The target is a DsrH/TusB family sulfur metabolism protein from an unclassified Psychrosphaera.

Target sequence: MTTTNSLHILFTSDQWNNVKQLLSSGDKVVFTQDAVYRLPTIKPIDNISFFARELDCSARHIRENEHFEMINDLQWVEFCESANNILSW

Starting nanobody, numbered sequentially along the chain: QVQLVESGGGLVQAGGSLRLSCGASGTFYEIILIGWYRQASGKQRELVASISDTGVILYADSVKGRFTISRDNAKNTVYLQMNSLKPEDTAVYYCKALVLIGGTAQFYWGQGTQVTVSS

Every structure and outcome described here was computed rather than measured.

## Variant 1

The pair p.Ile32Tyr/p.Leu58His ranked lower than the starting design. In CDR1, Ile32 had packed against target Phe11 and Trp76, while Leu58 in CDR2 lay on target Val77. The variant had no reliable pose, though polar rings may suit these hydrophobic contacts poorly.

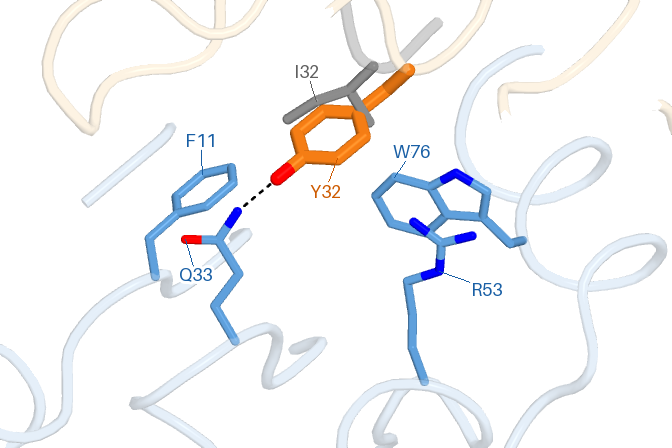
Mutation p.Ile32Tyr near target Phe11 and Trp76, with the old side chain gray, the new one orange and target residues blue. Here and below, any dashes link polar atoms that lie close in one sampled model; the discussion ignores those that don't recur across predictions.

## Variant 2

With p.Val56Arg/p.Leu58Gly, predicted affinity fell. These CDR2 residues had covered target Asp73, Leu74 and Val77. No convincing complex emerged, so either arginine's bulk or the missing leucine side chain could have been responsible.

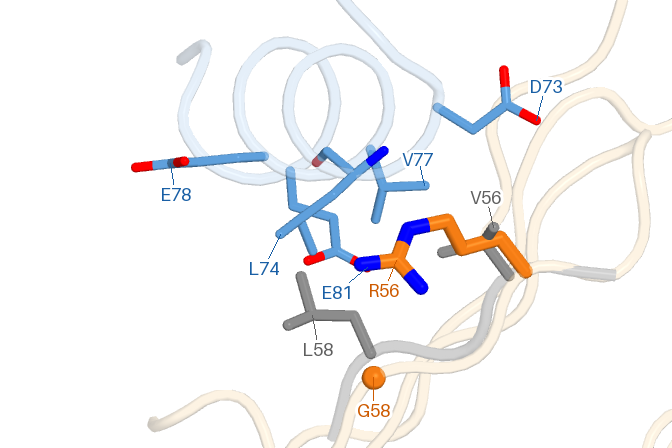
Mutations p.Val56Arg/p.Leu58Gly beside target Asp73, Leu74 and Val77.

## Variant 3

The combination p.Ser52Arg/p.Ala105Pro ranked lower. Ser52 in CDR2 had only grazed target Val77, whereas Ala105 in CDR3 packed on target Phe11 and made a backbone hydrogen bond to target Ser88. Proline restricts the backbone and lacks an amide hydrogen, which might disturb that bond, but the pose was too uncertain to tell.

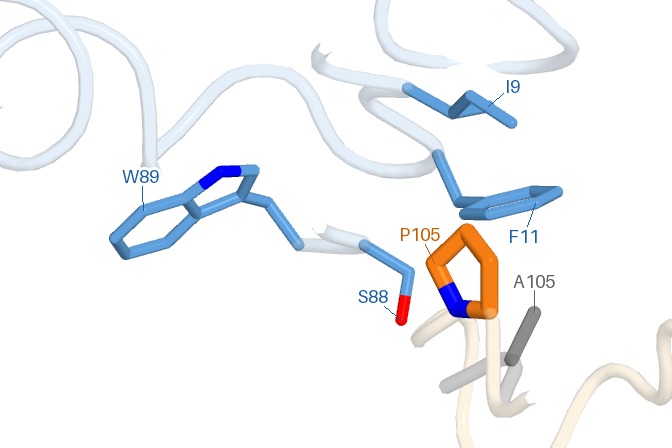
Mutation p.Ala105Pro, overlaid on the earlier pose, near target Phe11 and Ser88.

## Variant 4

Introducing p.Ser52Asn/p.Leu98Ile was expected to reduce affinity. Ser52 had scarcely met the target, and Leu98 in CDR3 had rested on target Trp76. Both changes were chemically modest, yet the nanobody could not be placed reliably, and the old contacts offered no clear explanation.

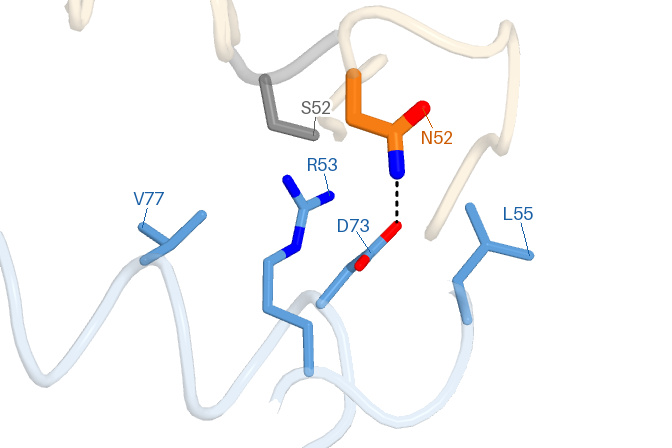
Mutation p.Ser52Asn near target Asp73 and Val77.

## Variant 5

In CDR3, p.Leu100Gln/p.Phe107Leu ranked far higher and became the best design so far. Gln100 kept leucine's packing on target Phe11 and added a hydrogen bond to target Gln33, while Leu107 retained the contact with target Ile86. Elsewhere, binder Leu98 gained target Cys80 and Ile86, and binder Leu33 shifted from target Cys80 to Glu81. The new bond and the repacking could both have contributed.

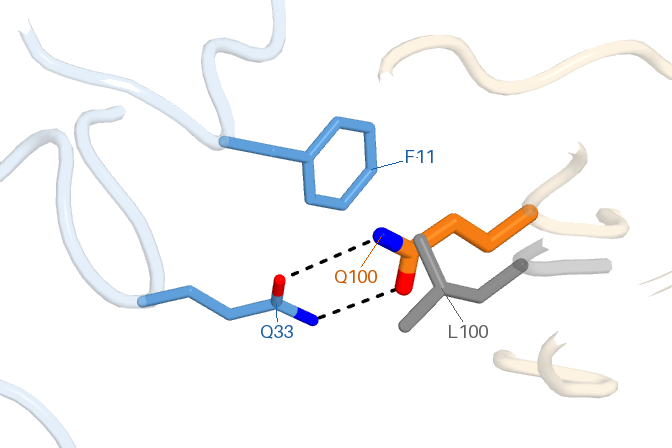
Mutation p.Leu100Gln beside target Phe11 and Gln33.

## Variant 6

Adding p.Ile32Leu/p.Gly103Trp was expected to enhance affinity, and both mutations were carried forward. Leu32 packed on target Phe11 and Trp76 as isoleucine had. In CDR3, Trp103 preserved glycine's backbone hydrogen bond to target Gln15 and laid its ring against target Phe11 and Thr12. That extra packing was a plausible gain, although neither mutation was tested alone.

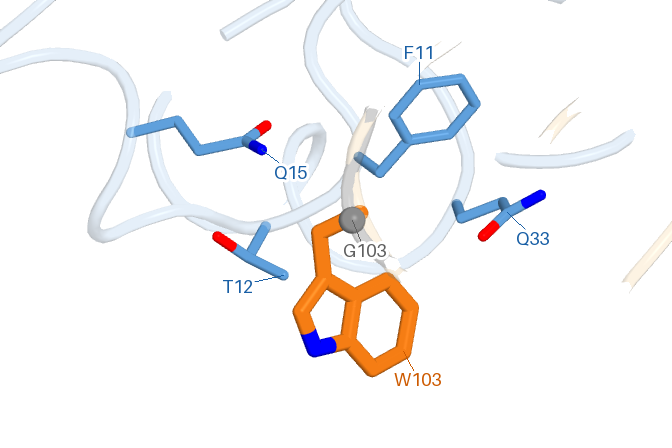
Mutation p.Gly103Trp among target Phe11, Thr12 and Gln15.

## Variant 7

The pair p.Val56Tyr/p.Gln100His ranked far below the best design so far. Val56 had sat against target Asp73 and Leu74, and Gln100 had engaged target Phe11 and Gln33. With no dependable pose, crowding by tyrosine and loss of glutamine's hydrogen bond remained only possibilities.

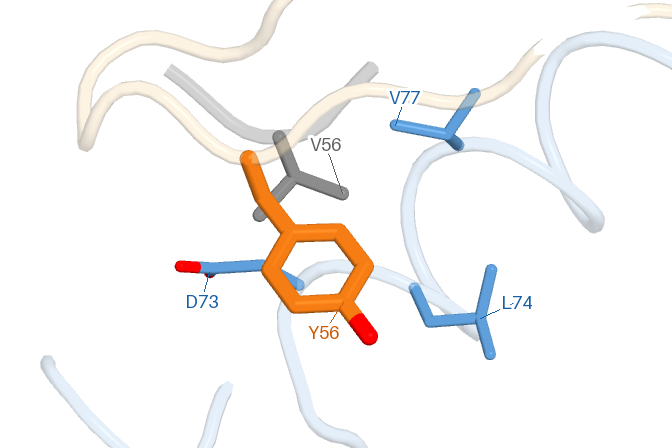
Mutation p.Val56Tyr near target Asp73 and Leu74.

## Variant 8

Predicted affinity declined with p.Asp53Gly/p.Leu107Gly. Binder Asp53 in CDR2 had formed a salt bridge with target Arg53, and Leu107 had lightly brushed target Ile86; neither glycine held a stable contact. Binder Leu32 also lost its packing on target Trp76, Thr54 its packing on target Asp73, and Lys96 its salt bridge to target Glu81, suggesting a wider loosening.

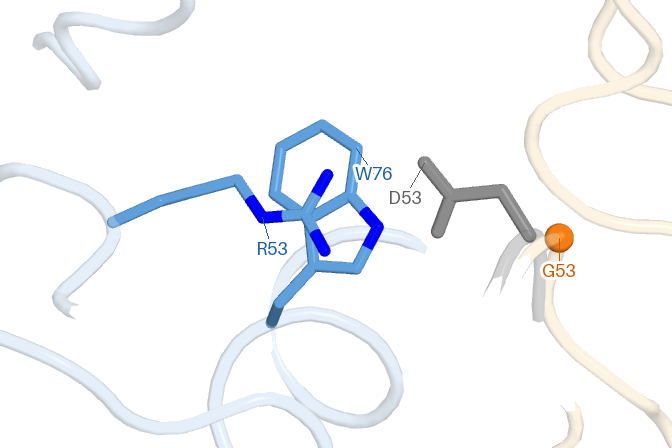
Mutation p.Asp53Gly near target Arg53 and Trp76.

## Variant 9

On its own, p.Lys96Asn was expected to reduce affinity sharply. Lys96 in CDR3 had formed a salt bridge with target Glu81, whereas the shorter, neutral asparagine made no lasting target contact. This single change argued strongly for a positive charge within reach of that glutamate.

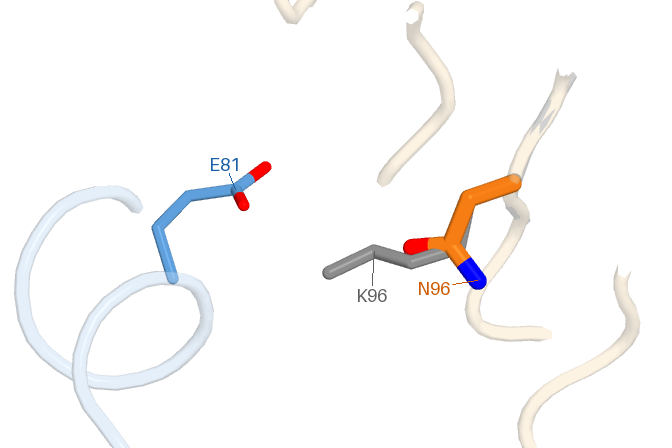
Mutation p.Lys96Asn opposite target Glu81.

## Variant 10

The variant p.Thr54Ala/p.Thr104Gly ranked lower. In CDR2, Ala54 still packed on target Asp73 but lacked the hydroxyl for threonine's hydrogen bond. In CDR3, Gly104 traded packing on target Ser88 for glancing contacts with target Phe11, Ser88 and Trp89. Either loss could have mattered.

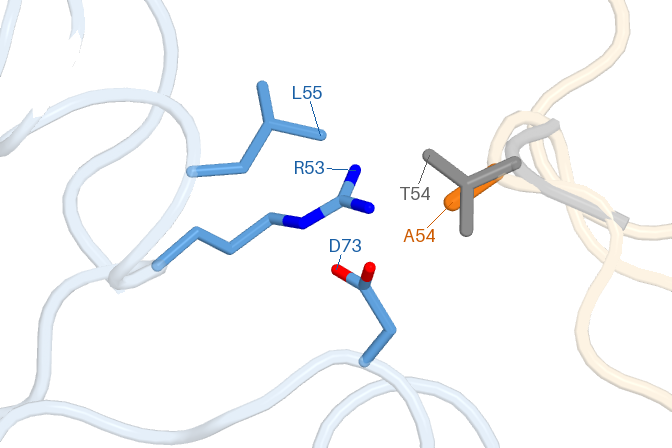
Mutation p.Thr54Ala beside target Asp73.

## Variant 11

The single CDR1 mutation p.Leu33Val ranked higher and was kept. Leucine had lain on target Val77 and Glu81; valine packed on target Trp76 and Cys80 instead. Binder Tyr37 gained a hydrogen bond to the backbone of target Glu81, binder Ser50 packed on that same residue, and binder Leu58 reached target Glu78. The smaller side chain apparently let the nanobody settle better against this helix.

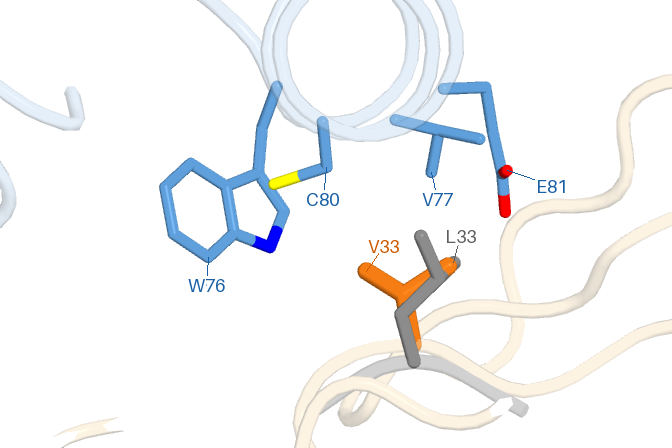
Mutation p.Leu33Val among target Trp76, Val77, Cys80 and Glu81.

## Variant 12

A large drop in predicted affinity followed p.Leu32Ile/p.Leu58Arg. The restored Ile32 still contacted target Phe11 and Trp76. Arg58 kept leucine's packing on target Leu74, Val77 and Glu78, and even added a salt bridge to target Glu81. However, binder Tyr37 lost its packing on Glu81 and its hydrogen bond to that residue's backbone, while binder Val33 left target Trp76. The new charge pair may have come at the expense of a better fit.

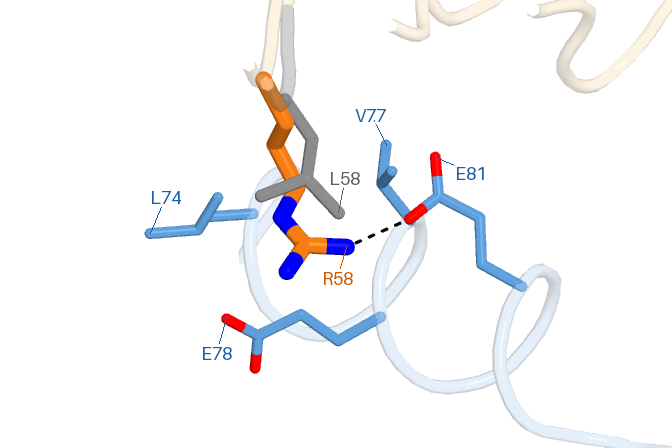
Mutation p.Leu58Arg along target Leu74, Val77, Glu78 and Glu81.

## Variant 13

In CDR2, p.Ser50Asp/p.Leu58Tyr ranked far lower. Ser50 had packed against and hydrogen-bonded to target Glu81, and Leu58 had spanned target Leu74, Val77 and Glu78. No trustworthy pose was found. Aspartate would probably repel the glutamate, though the bulkier tyrosine might also have interfered.

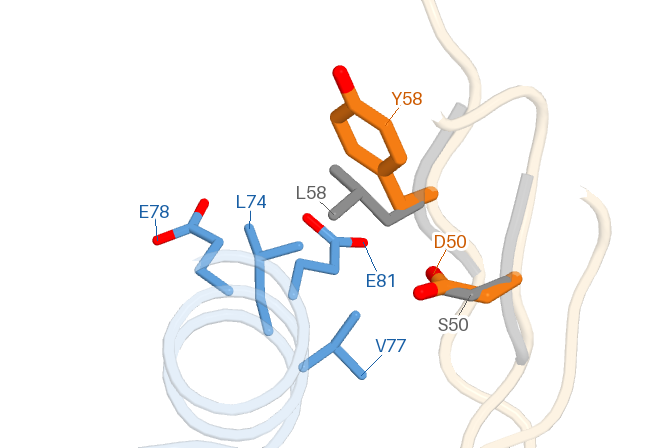
Mutations p.Ser50Asp/p.Leu58Tyr near target Val77, Glu78 and Glu81.

## Variant 14

Replacing two serines with p.Ser50Gly/p.Ser52Asp was expected to reduce affinity greatly. Glycine removed the hydroxyl that had bonded to target Glu81. Ser52 had just skimmed target Trp76 and Val77, a poor setting for a charge. Both explanations were tentative, since the binding mode was unresolved.

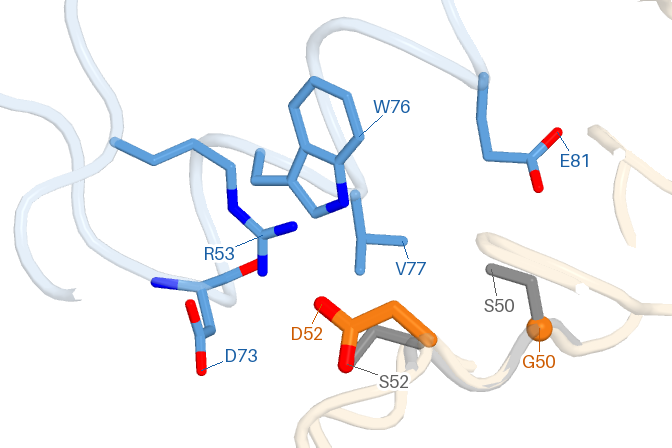
Mutations p.Ser50Gly/p.Ser52Asp, overlaid on the earlier pose, near target Trp76, Val77 and Glu81.

## Variant 15

With p.Val56Ala/p.Leu107Val, the design ranked higher and became the best so far. Ala56 stayed on target Asp73 but gave up target Leu74, and Val107 only grazed target Ile86, where leucine had packed. These reduced contacts did not explain the gain, although smaller side chains may have relieved strain.

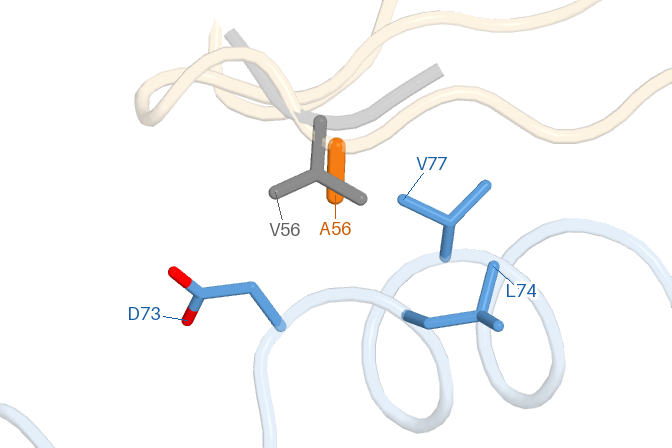
Mutation p.Val56Ala near target Asp73 and Leu74.

## Variant 16

The CDR3 pair p.Gln100Val/p.Thr104Gln ranked far lower. Val100 still packed on target Phe11 but could not hydrogen-bond to target Gln33. Thr104 had rested on target Ser88 and Trp89, whereas glutamine made only a faint contact with Ser88. Binder Trp103 also lost its backbone bond to target Gln15, suggesting that the loop had shifted.

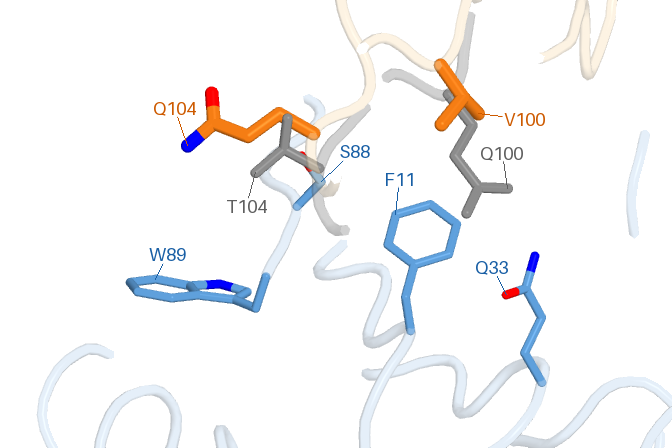
Mutations p.Gln100Val/p.Thr104Gln near target Phe11, Gln33, Ser88 and Trp89.

## Variant 17

Combining p.Ser52Arg/p.Val107Ile was expected to reduce affinity severely. Ser52 had lain at the edge of contact with target Asp73, Trp76 and Val77, as had Val107 with target Ile86. The variant yielded no credible pose. Every enlargement of Ser52 had now accompanied that result, hinting at limited room, though always alongside a second mutation.

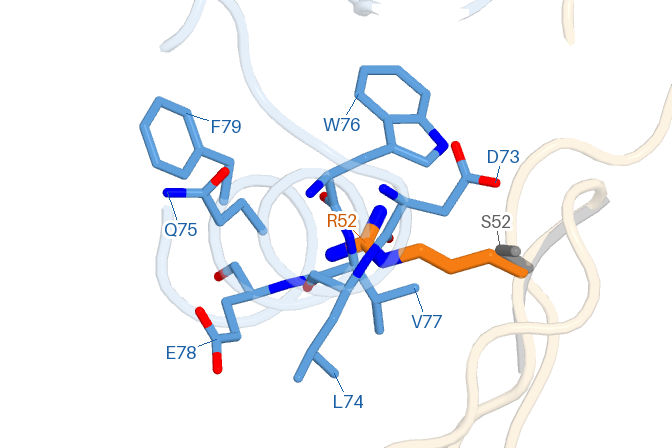
Mutation p.Ser52Arg, overlaid on the earlier pose, near target Asp73, Trp76 and Val77.

## What the predictions favored

The best design overall was variant 15, which ranked far above the start and had a confidently modelled interface. Its net changes were p.Ile32Leu/p.Leu33Val/p.Val56Ala/p.Leu100Gln/p.Gly103Trp/p.Phe107Val.

Final sequence: QVQLVESGGGLVQAGGSLRLSCGASGTFYEILVIGWYRQASGKQRELVASISDTGAILYADSVKGRFTISRDNAKNTVYLQMNSLKPEDTAVYYCKALVQIGWTAQVYWGQGTQVTVSS

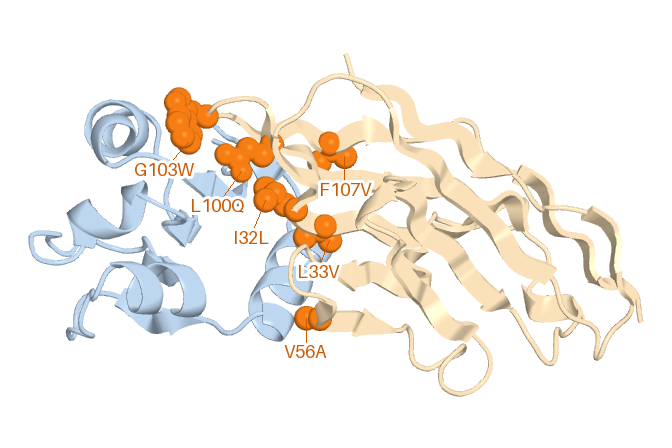
The final complex, with the target pale blue, the nanobody pale orange and side chains that differ from the start as orange spheres.

Along the target's helical face, the predictions favored compact aliphatic side chains: binder Leu32 and Val33 on target Trp76, Leu58 across target Leu74, Val77 and Glu78, and Leu98 on target Cys80 and Ile86. Target Glu81 was best served by a positive charge from binder Lys96, hydrogen bonds from Tyr37 and Ser50, and packing from Leu47. Binder Asp53 supplied a negative charge for target Arg53, and Thr54 a hydroxyl for target Asp73.

Around target Phe11, the models preferred packing combined with hydrogen bonds: binder Gln100 to target Gln33, and the backbones of Trp103 and Ala105 to target Gln15 and Ser88, with Thr104 resting on target Ser88 and Trp89.

The evidence was clearest for valine at binder position 33 and lysine at 96, the only sites changed alone. More tentatively, the predictions argued against larger residues at binder positions 52 and 56, acids at 50, proline at 105, and replacing Leu58 or Gln100, even when a substitution offered a new salt bridge.